Researcher: The target is human UPF0696 protein C11orf68.

Target sequence: EDGFTAEHLAAEAMAADMDPWLVFDARTTPATELDAWLAKYPPSQVTRYGDPGSPNSEPVGWIAVYGQGYSPNSGDVQGLQAAWEALQTSGRPITPGTLRQLAITHHVLSGKWLMHLAPGFKLDHAWAGIARAVVEGQLQVAKVSPRAKEGGRQVICVYTDDFTDRLGVLEADSAIRAAGIKCLLTYKPDVYTYLGIYRANRWHLCPTLYESRFQLGGSARGSRVLDRANNVELT

Starting minibinder: DPEEKEELIEKLIELIRRALERARRLAEEGRVDEAKWLLIKARIIAYIYAEMTGDPELVREVMREAVEILREIAEKTGDPKAEEALKLAEELLKSVE

Computed backbone of the complex, before any changes:
């Protein structure tokens, strides 16, 4: 639709992946140091390329917090990509079910809740709440993009370890809402990212598996969650 | 917008070049796992390019370069992880050529 918006965002994310990250790692850093770190590196002030007056003098691709229980999930991404190539030439239908099965077979099960916020207090406050939830153990790992250009929205990614574990994904949504976040959240399994599948694709796949909308007074979780693949409310 | 599309295509190609160059440098330093992840990323970017253009040739070019890089790592280091990754990359390349 909007030409290549998803592809532009993907290219920026790939570039960011290759630059240095600013990381608070709860596995090696005491939780008492988190507030000072958040004050030093608010995402609305950390600049992508180290602008004058920012807290960083070098490029920063991502700002991240790793929880105490975070165990990097390397999954069999090379095998996943190989199976994907074979599937495309096999003549078999490519459906959300086949992507799910590829992900399961190769243990590429991670996914993420995404939120987009403008630079400023609201973004920094949301990030601080998410970072605290990660360090306190309600969430496992999160990252936020740095400030890249004036007026541009930044993204917070909150990871879960198994997109097929619906309860776990919903628990992460609840933890995000408990941190006071009221904006729209969308959930994307990482398998789509590793195969380069974005919104405009020839198979008509939808990389967004779930949407979460804040709901005042209506739900114990504080949100309504929609399964995009089946157009079914889960909450 | 054809002009915006062409700029994005050029950006994707440059990102692939950057990822492959860094993977080769890491390989020369013996940092096999880091090199492997950059090769995976280059392929993801090539997938995006192929979808945008309808042209799969860049994916094949990235696969060929990945085989060359992995072969050099395996020969210089004898690392079993590099040898395994090389065999898989060679098998994959043969399946699409």
């Amino acid at each position: 639709e909007d030409g290549f918006t998803a592809e532009h965002l993907a290219a920026e994310a790939m570039a960011a992946d290759m630059d240095p990250w600013l990381v608070f790692d709860a596995r090696t850093t005491p939780a008492t140091e988190l507030d000072a770190w958040l004050a030093k590196y608010p995402p609305s002030q950390v600049t992508r390329y180290g602008d004058p007056g920012s807290p960083n003098s070098e490029p920063v691709g991502w700002i991240a917090v790793y929880g105490q229980g975070y165990s990097p999930n390397s999954g069999d991404v090379q095998g996943l990509q190989a199976a994907w190539e074979a599937l495309q030439t096999s003549g078999r239908p490519i459906t959300p079910g086949t992507l799910r099965q590829l992900a399961i077979t190769h243990h590429v099960l991670s996914g993420k809740w995404l939120m987009h916020l403008a630079p400023g207090f609201k973004l920094d406050h949301a990030w601080a709440g998410i970072a605290r939830a990660v360090v306190e153990g309600q969430l496992q790992v999160a990252k936020v993009s740095p400030r890249a250009k004036e007026g541009g929205r930044q993204v917070i990614c909150v990871y879960t370890d198994d997109f097929t574990d619906r309860l776990g994904v919903l628990e992460a949504d609840s933890a995000i809402r408990a941190a006071g976040i009221k904006c729209l959240l969308t959930y994307k399994p990482d398998v789509y990212t590793y195969l380069g599948i974005y919104r405009a694709n020839r198979w008509h796949l939808c990389p967004t598996l779930y949407e979460s909308r804040f709901q005042l007074g209506g739900s114990a979780r504080g949100s309504r969650v929609l399964d995009r693949a089946n157009n079914v409310e889960l909450t | 917008d054809p002009e915006e599309k062409e700029e994005l295509i050029e950006k994707l190609i440059e990102l692939i070049r950057r990822a492959l160059e860094r993977a080769r440098r890491l390989a020369e330093e013996g940092r096999v796992d880091e090199a492997k992840w950059l090769l995976i990323k280059a392929r993801i970017i090539a997938y995006i390019y192929a979808e945008m253009t309808g042209d799969p040739e860049l994916v094949r070019e990235v696969m060929r370069e990945a085989v060359e890089i992995l072969r050099e790592i395996a020969e210089k280091t004898g690392d079993p992880k590099a040898e395994e990754a090389l065999k898989l990359a060679e098998e994959l390349l043969k399946s699409v050529e």

Every structure and binding outcome here is computed rather than measured.

Does the binder edit L92K give the target a stronger partner than the starting design, our reference?

Modeller: No, an equivalent one is predicted, so the reference stays. In binder helix 4, L92 rests against target A82 and E85, while lysine keeps only A82 and forms no salt bridge with E85. Binder K41 also leaves target M14, and binder R43 loses its hydrogen bond to target Q81, at no evident cost.

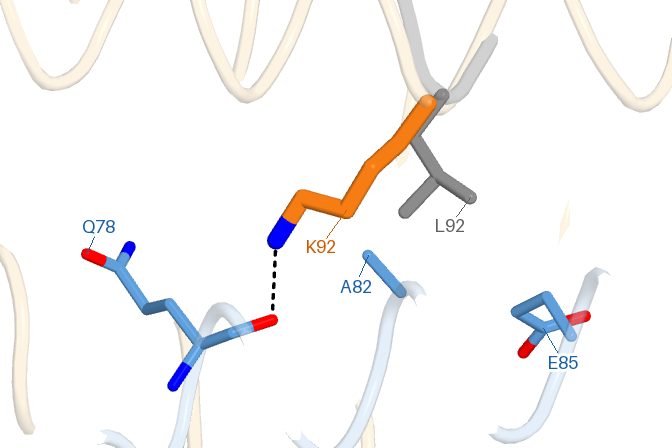
Binder edit L92K beside target Q78, A82 and E85, with the old side chain gray, the new one orange and target residues blue. Throughout, dashed lines are the polar contacts of just the one model drawn; some don't hold up in repeat predictions, and the text doesn't count them.

Researcher: Would a mutant with R22L and I44Q bind less well than the reference?

Modeller: Yes, less well in the predictions, so neither edit is kept. In binder helix 1, R22 lies against target M18 and hydrogen-bonds to its backbone; leucine does neither. In helix 2, I44 meets target M14 and Y194, whereas glutamine gives up M14 and adds hydrogen bonds to the backbone of target T193 and Y194. Nearby packing shifts too, with binder Y47 leaving target Q81 and L195, and binder I48 leaving target Y198. The new polar bonds may not repay the lost packing, but either edit could be responsible.

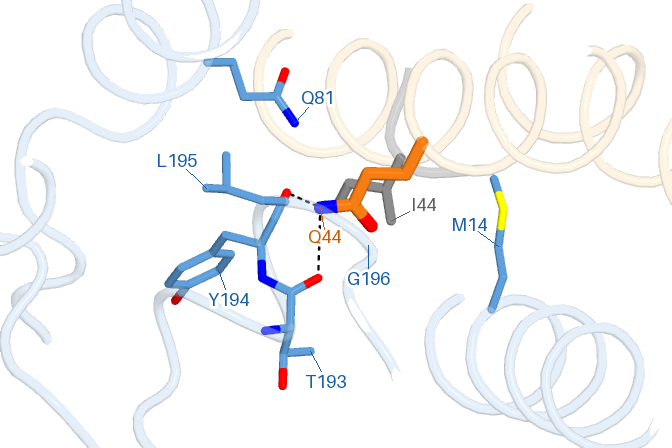
Binder edit I44Q among target M14, Q81, T193, Y194, L195 and G196.

Researcher: Estimate whether L39F with L92A improves, impairs or maintains binding.

Modeller: It is predicted to improve it, and this mutant becomes the reference. Position 39 in binder helix 2 has no lasting target contact with either side chain. Alanine at 92 keeps target A82 and lets go of E85. Binder I40 gains a backbone hydrogen bond with target Q81, while binder L8 loses target F4. A smaller residue at 92 may let the helices settle better, though this pair does not separate the edits.

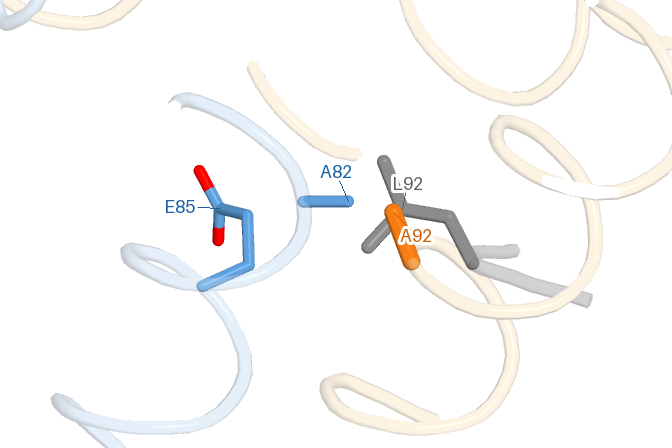
Binder edit L92A beside target A82 and E85.

Researcher: Would A27I with F39L tighten or loosen the grip on the target?

Modeller: Tighten it, as modelled. The new reference carries A27I and L92A, with the original leucine back at 39. Neither that position nor 27, in binder helix 1, steadily touches the target before or after, so the effect is presumably indirect. Binder R43 gains a salt bridge with target E85 and binder L88 reaches target A82, while binder R18 loses contact with target M18.

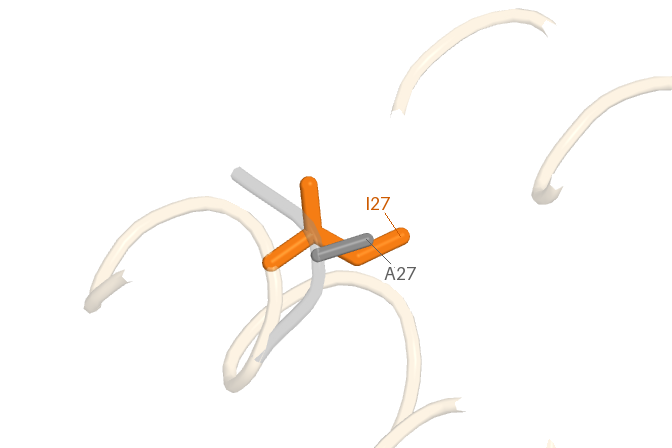
Binder edit A27I, with no target residue close enough to show.

Researcher: Is I27A with K36R neutral as far as binding goes?

Modeller: Yes, it is predicted to be neutral, and the reference stands. Binder position 27 remains off the interface. In helix 2, K36 has no stable target contact and arginine only grazes target Q78, so the swap keeps the charge and adds little.

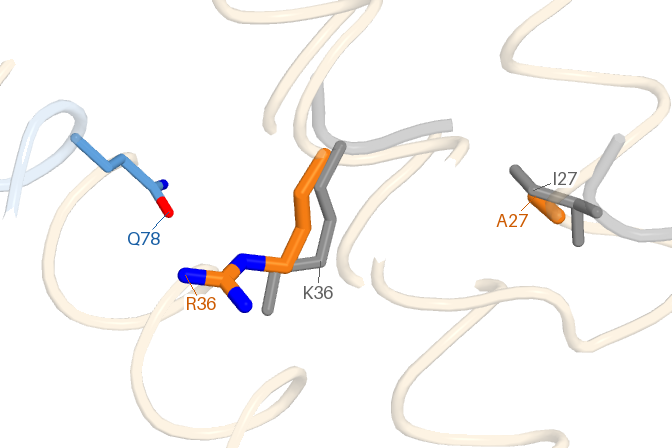
Binder edits K36R and I27A, shown with target Q78.

Researcher: Would I27A with M63L be a step backward?

Modeller: No, the prediction is more like standing still, and neither is adopted. M63 in binder helix 3 leans on target E85, which the shorter leucine only brushes; position 27 still makes no contact. Binder R43 gains a hydrogen bond to the backbone of target Q81, and binder L88 trades target A82 for G79. These small shifts may cancel.

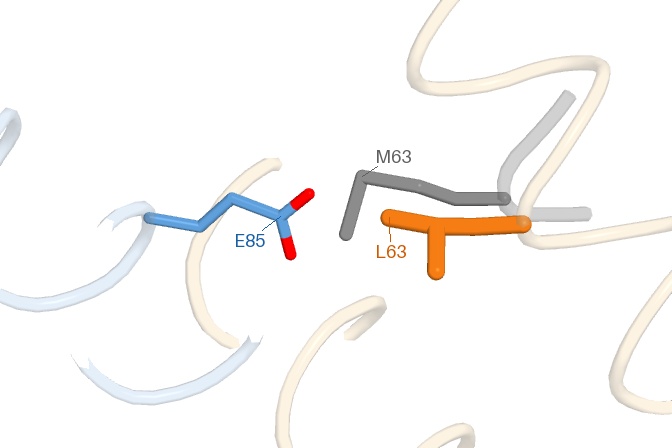
Binder edit M63L beside target E85.

Researcher: Could you check whether I27A with Y49L makes a stronger partner than the reference?

Modeller: An equivalent one is expected, so the reference holds. Neither tyrosine nor leucine at 49, in binder helix 2, engages the target, and the same goes for both residues at 27. The aromatic ring at 49 appears dispensable.

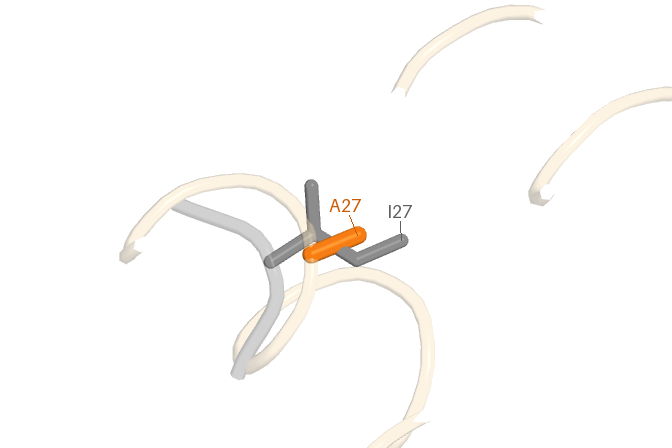
Binder edit I27A, with no target residue near enough to draw.

Researcher: Would the mutant with R31D and V32P bind less well?

Modeller: No, about as well by prediction, and it is set aside. The edits reverse a charge in a binder loop and put proline at the start of helix 2, where helices often tolerate it. Neither site contacts the target in either form. Elsewhere, binder E51 picks up target N201, while binder L88 loses target Q78 and A82.

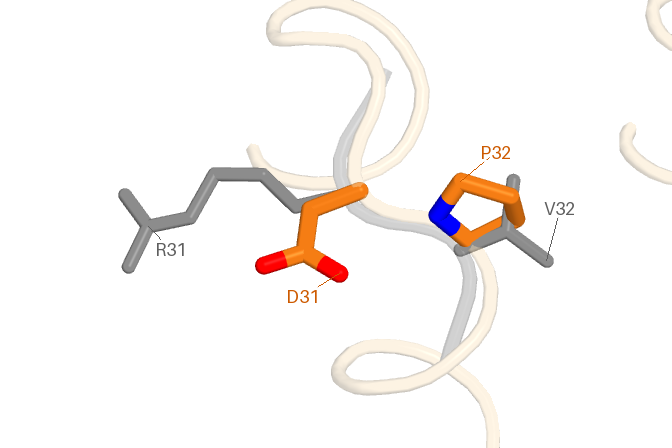
Binder edits R31D and V32P, with no target residue close enough to show.

Researcher: Do you expect I27A with V67I to improve, impair or maintain binding?

Modeller: A slight improvement is predicted, giving a new reference that carries V67I and L92A, with alanine restored at 27. Neither 27 nor 67, in binder helix 3, has a steady target contact before or after, but binder V96 now meets target T89. Isoleucine's extra bulk might adjust the packing between binder helices, though that is only an inference.

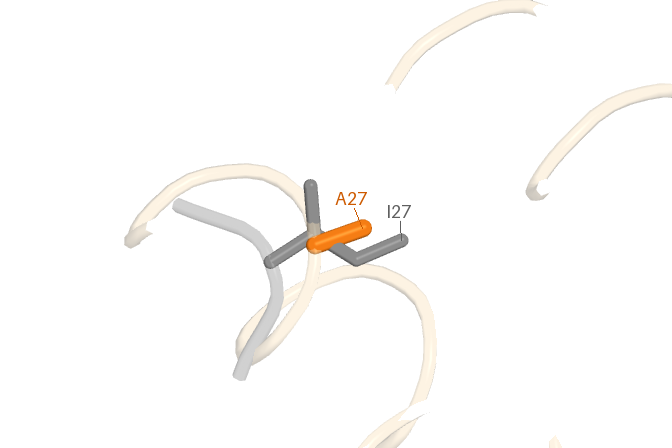
Binder edit I27A, with no target residue within drawing range.

Researcher: Would I67V with L70I tighten or loosen the grip?

Modeller: Neither, according to the predictions, so the reference is unchanged. At 70 in binder helix 3, leucine and isoleucine both just skim target Q78. Position 67 stays off the interface, and binder V96 loses target T89 without a clear penalty.

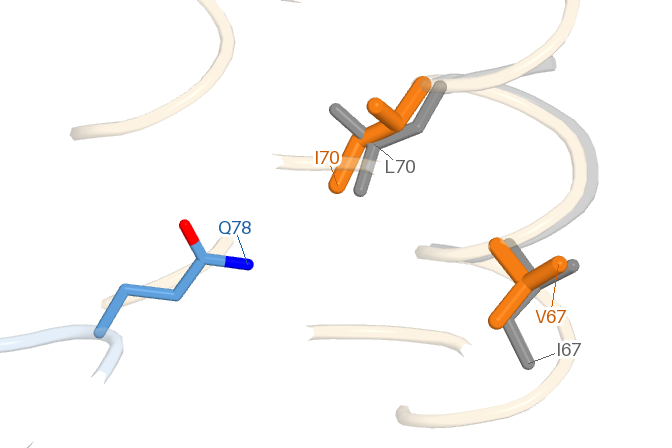
Binder edits L70I and I67V, shown with target Q78.

Researcher: Is I67V with A85K a neutral change?

Modeller: Yes, neutral as computed, and it is not carried forward. A85 in binder helix 4 hydrogen-bonds through its backbone to target Q78. Lysine keeps that bond and also lies against Q78, while 67 still makes no contact. Binder L12, W37 and K41 gain packing with target A11, V77 and M14, respectively, but binder K11 loses its salt bridge to target E12, perhaps offsetting the gains.

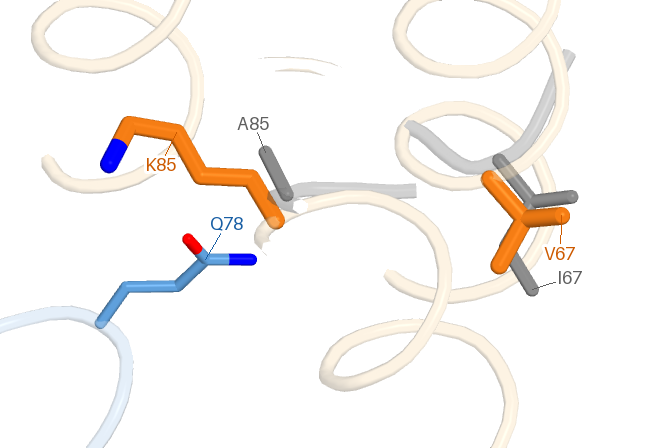
Binder edits A85K and I67V, shown with target Q78.

Researcher: Would K5I, K11N and Y47H together be a step backward?

Modeller: Yes, predicted binding worsens slightly, and the reference stays. In binder helix 1, isoleucine at 5 touches target F4 as lysine does. Asparagine at 11, shorter and uncharged, loses the salt bridge to target E12 and most of the contact with target A11. In helix 2, histidine at 47 keeps target L195 and the hydrogen bond to target E85, but lacks tyrosine's packing against Q81 and W84. Binder R18, K36 and K41 gain target M18, Q78 and M14, respectively. The losses at 11 and 47 are plausible causes, though no edit is isolated.

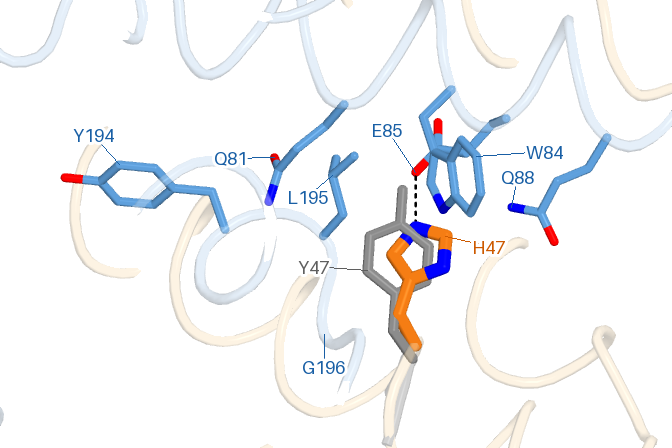
Binder edit Y47H among target residues including Q81, W84, E85 and L195.

Researcher: Does V59T with I67V give the target a stronger partner?

Modeller: No, the modelled partner is equivalent, so neither edit stays. At 59 in binder helix 3, valine hardly reaches target E85, and threonine does no more despite its hydroxyl. Position 67 remains out of contact, and binder V96 again parts from target T89.

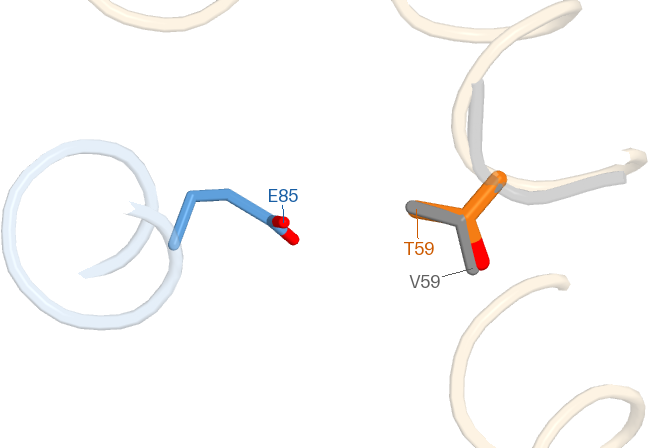
Binder edit V59T beside target E85.

Researcher: Would the mutant with I67V and A85R bind less well than the reference?

Modeller: Yes, it is predicted to bind less well, and it is dropped. Arginine keeps alanine's backbone hydrogen bond to target Q78 and adds packing there, with 67 still away from the target. Binder W37 gains target V77, and binder L88 gains target G79. These contacts do not explain the decline. The matching lysine mutant is neutral, which points to something about arginine beyond its positive charge.

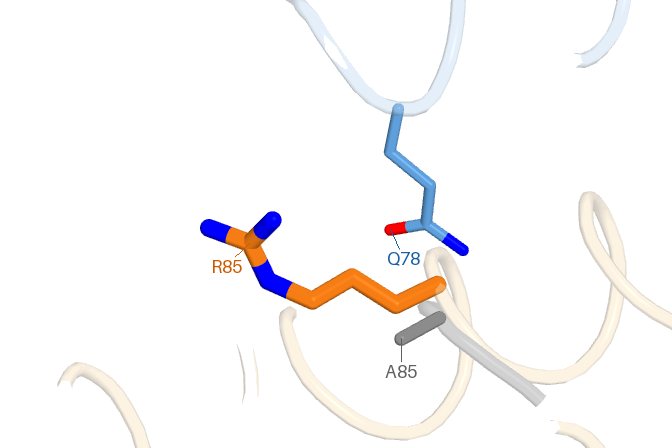
Binder edit A85R beside target Q78.

Researcher: Which design is best overall?

Modeller: The reference carrying V67I and L92A, which is predicted to bind far better than the start.

Its sequence: DPEEKEELIEKLIELIRRALERARRLAEEGRVDEAKWLLIKARIIAYIYAEMTGDPELVREVMREAIEILREIAEKTGDPKAEEALKLAEEALKSVE

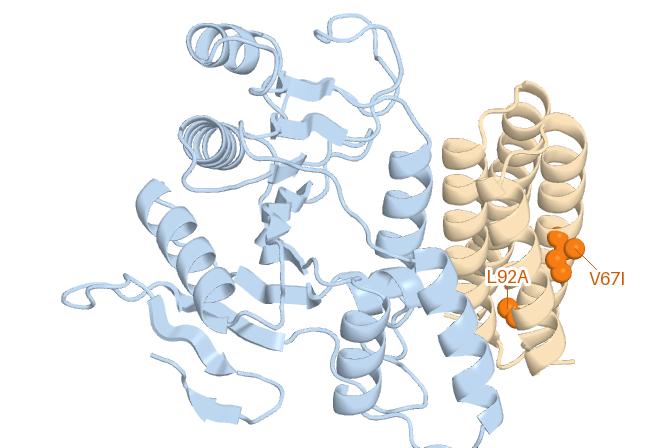
The whole final complex, with the target pale blue, the binder pale orange and the changed side chains, I67 and A92, as orange spheres.

Researcher: What does this target want from a binder?

Modeller: The predictions favor a hydrophobic centre on binder helix 2, with I44 and I45 against target M14, W37 and I44 against target Y194, and I48 against target Y198. Tyrosine suits binder position 47, where it spans target Q81, W84 and L195 and hydrogen-bonds to E85. Around that centre, complementary charges pair binder K11, K41, R43 and E51 with target E12, D17, E85 and R202, respectively.

Binder helix 1 adds leucines at 8 and 15 along the target's first helix, and R22 bonds to the backbone of target M18. In binder helix 4, the favored design has L88 and a small alanine at 92 facing target A82, with alanine sufficient at 85. Positions off the interface, such as 67, may help indirectly, though most edits there change little.

The predictions argue against arginine at binder position 85, against R22L with I44Q and, more mildly, against combining K5I, K11N and Y47H. They favor preserving the central packing and its polar rim over simply adding contacts.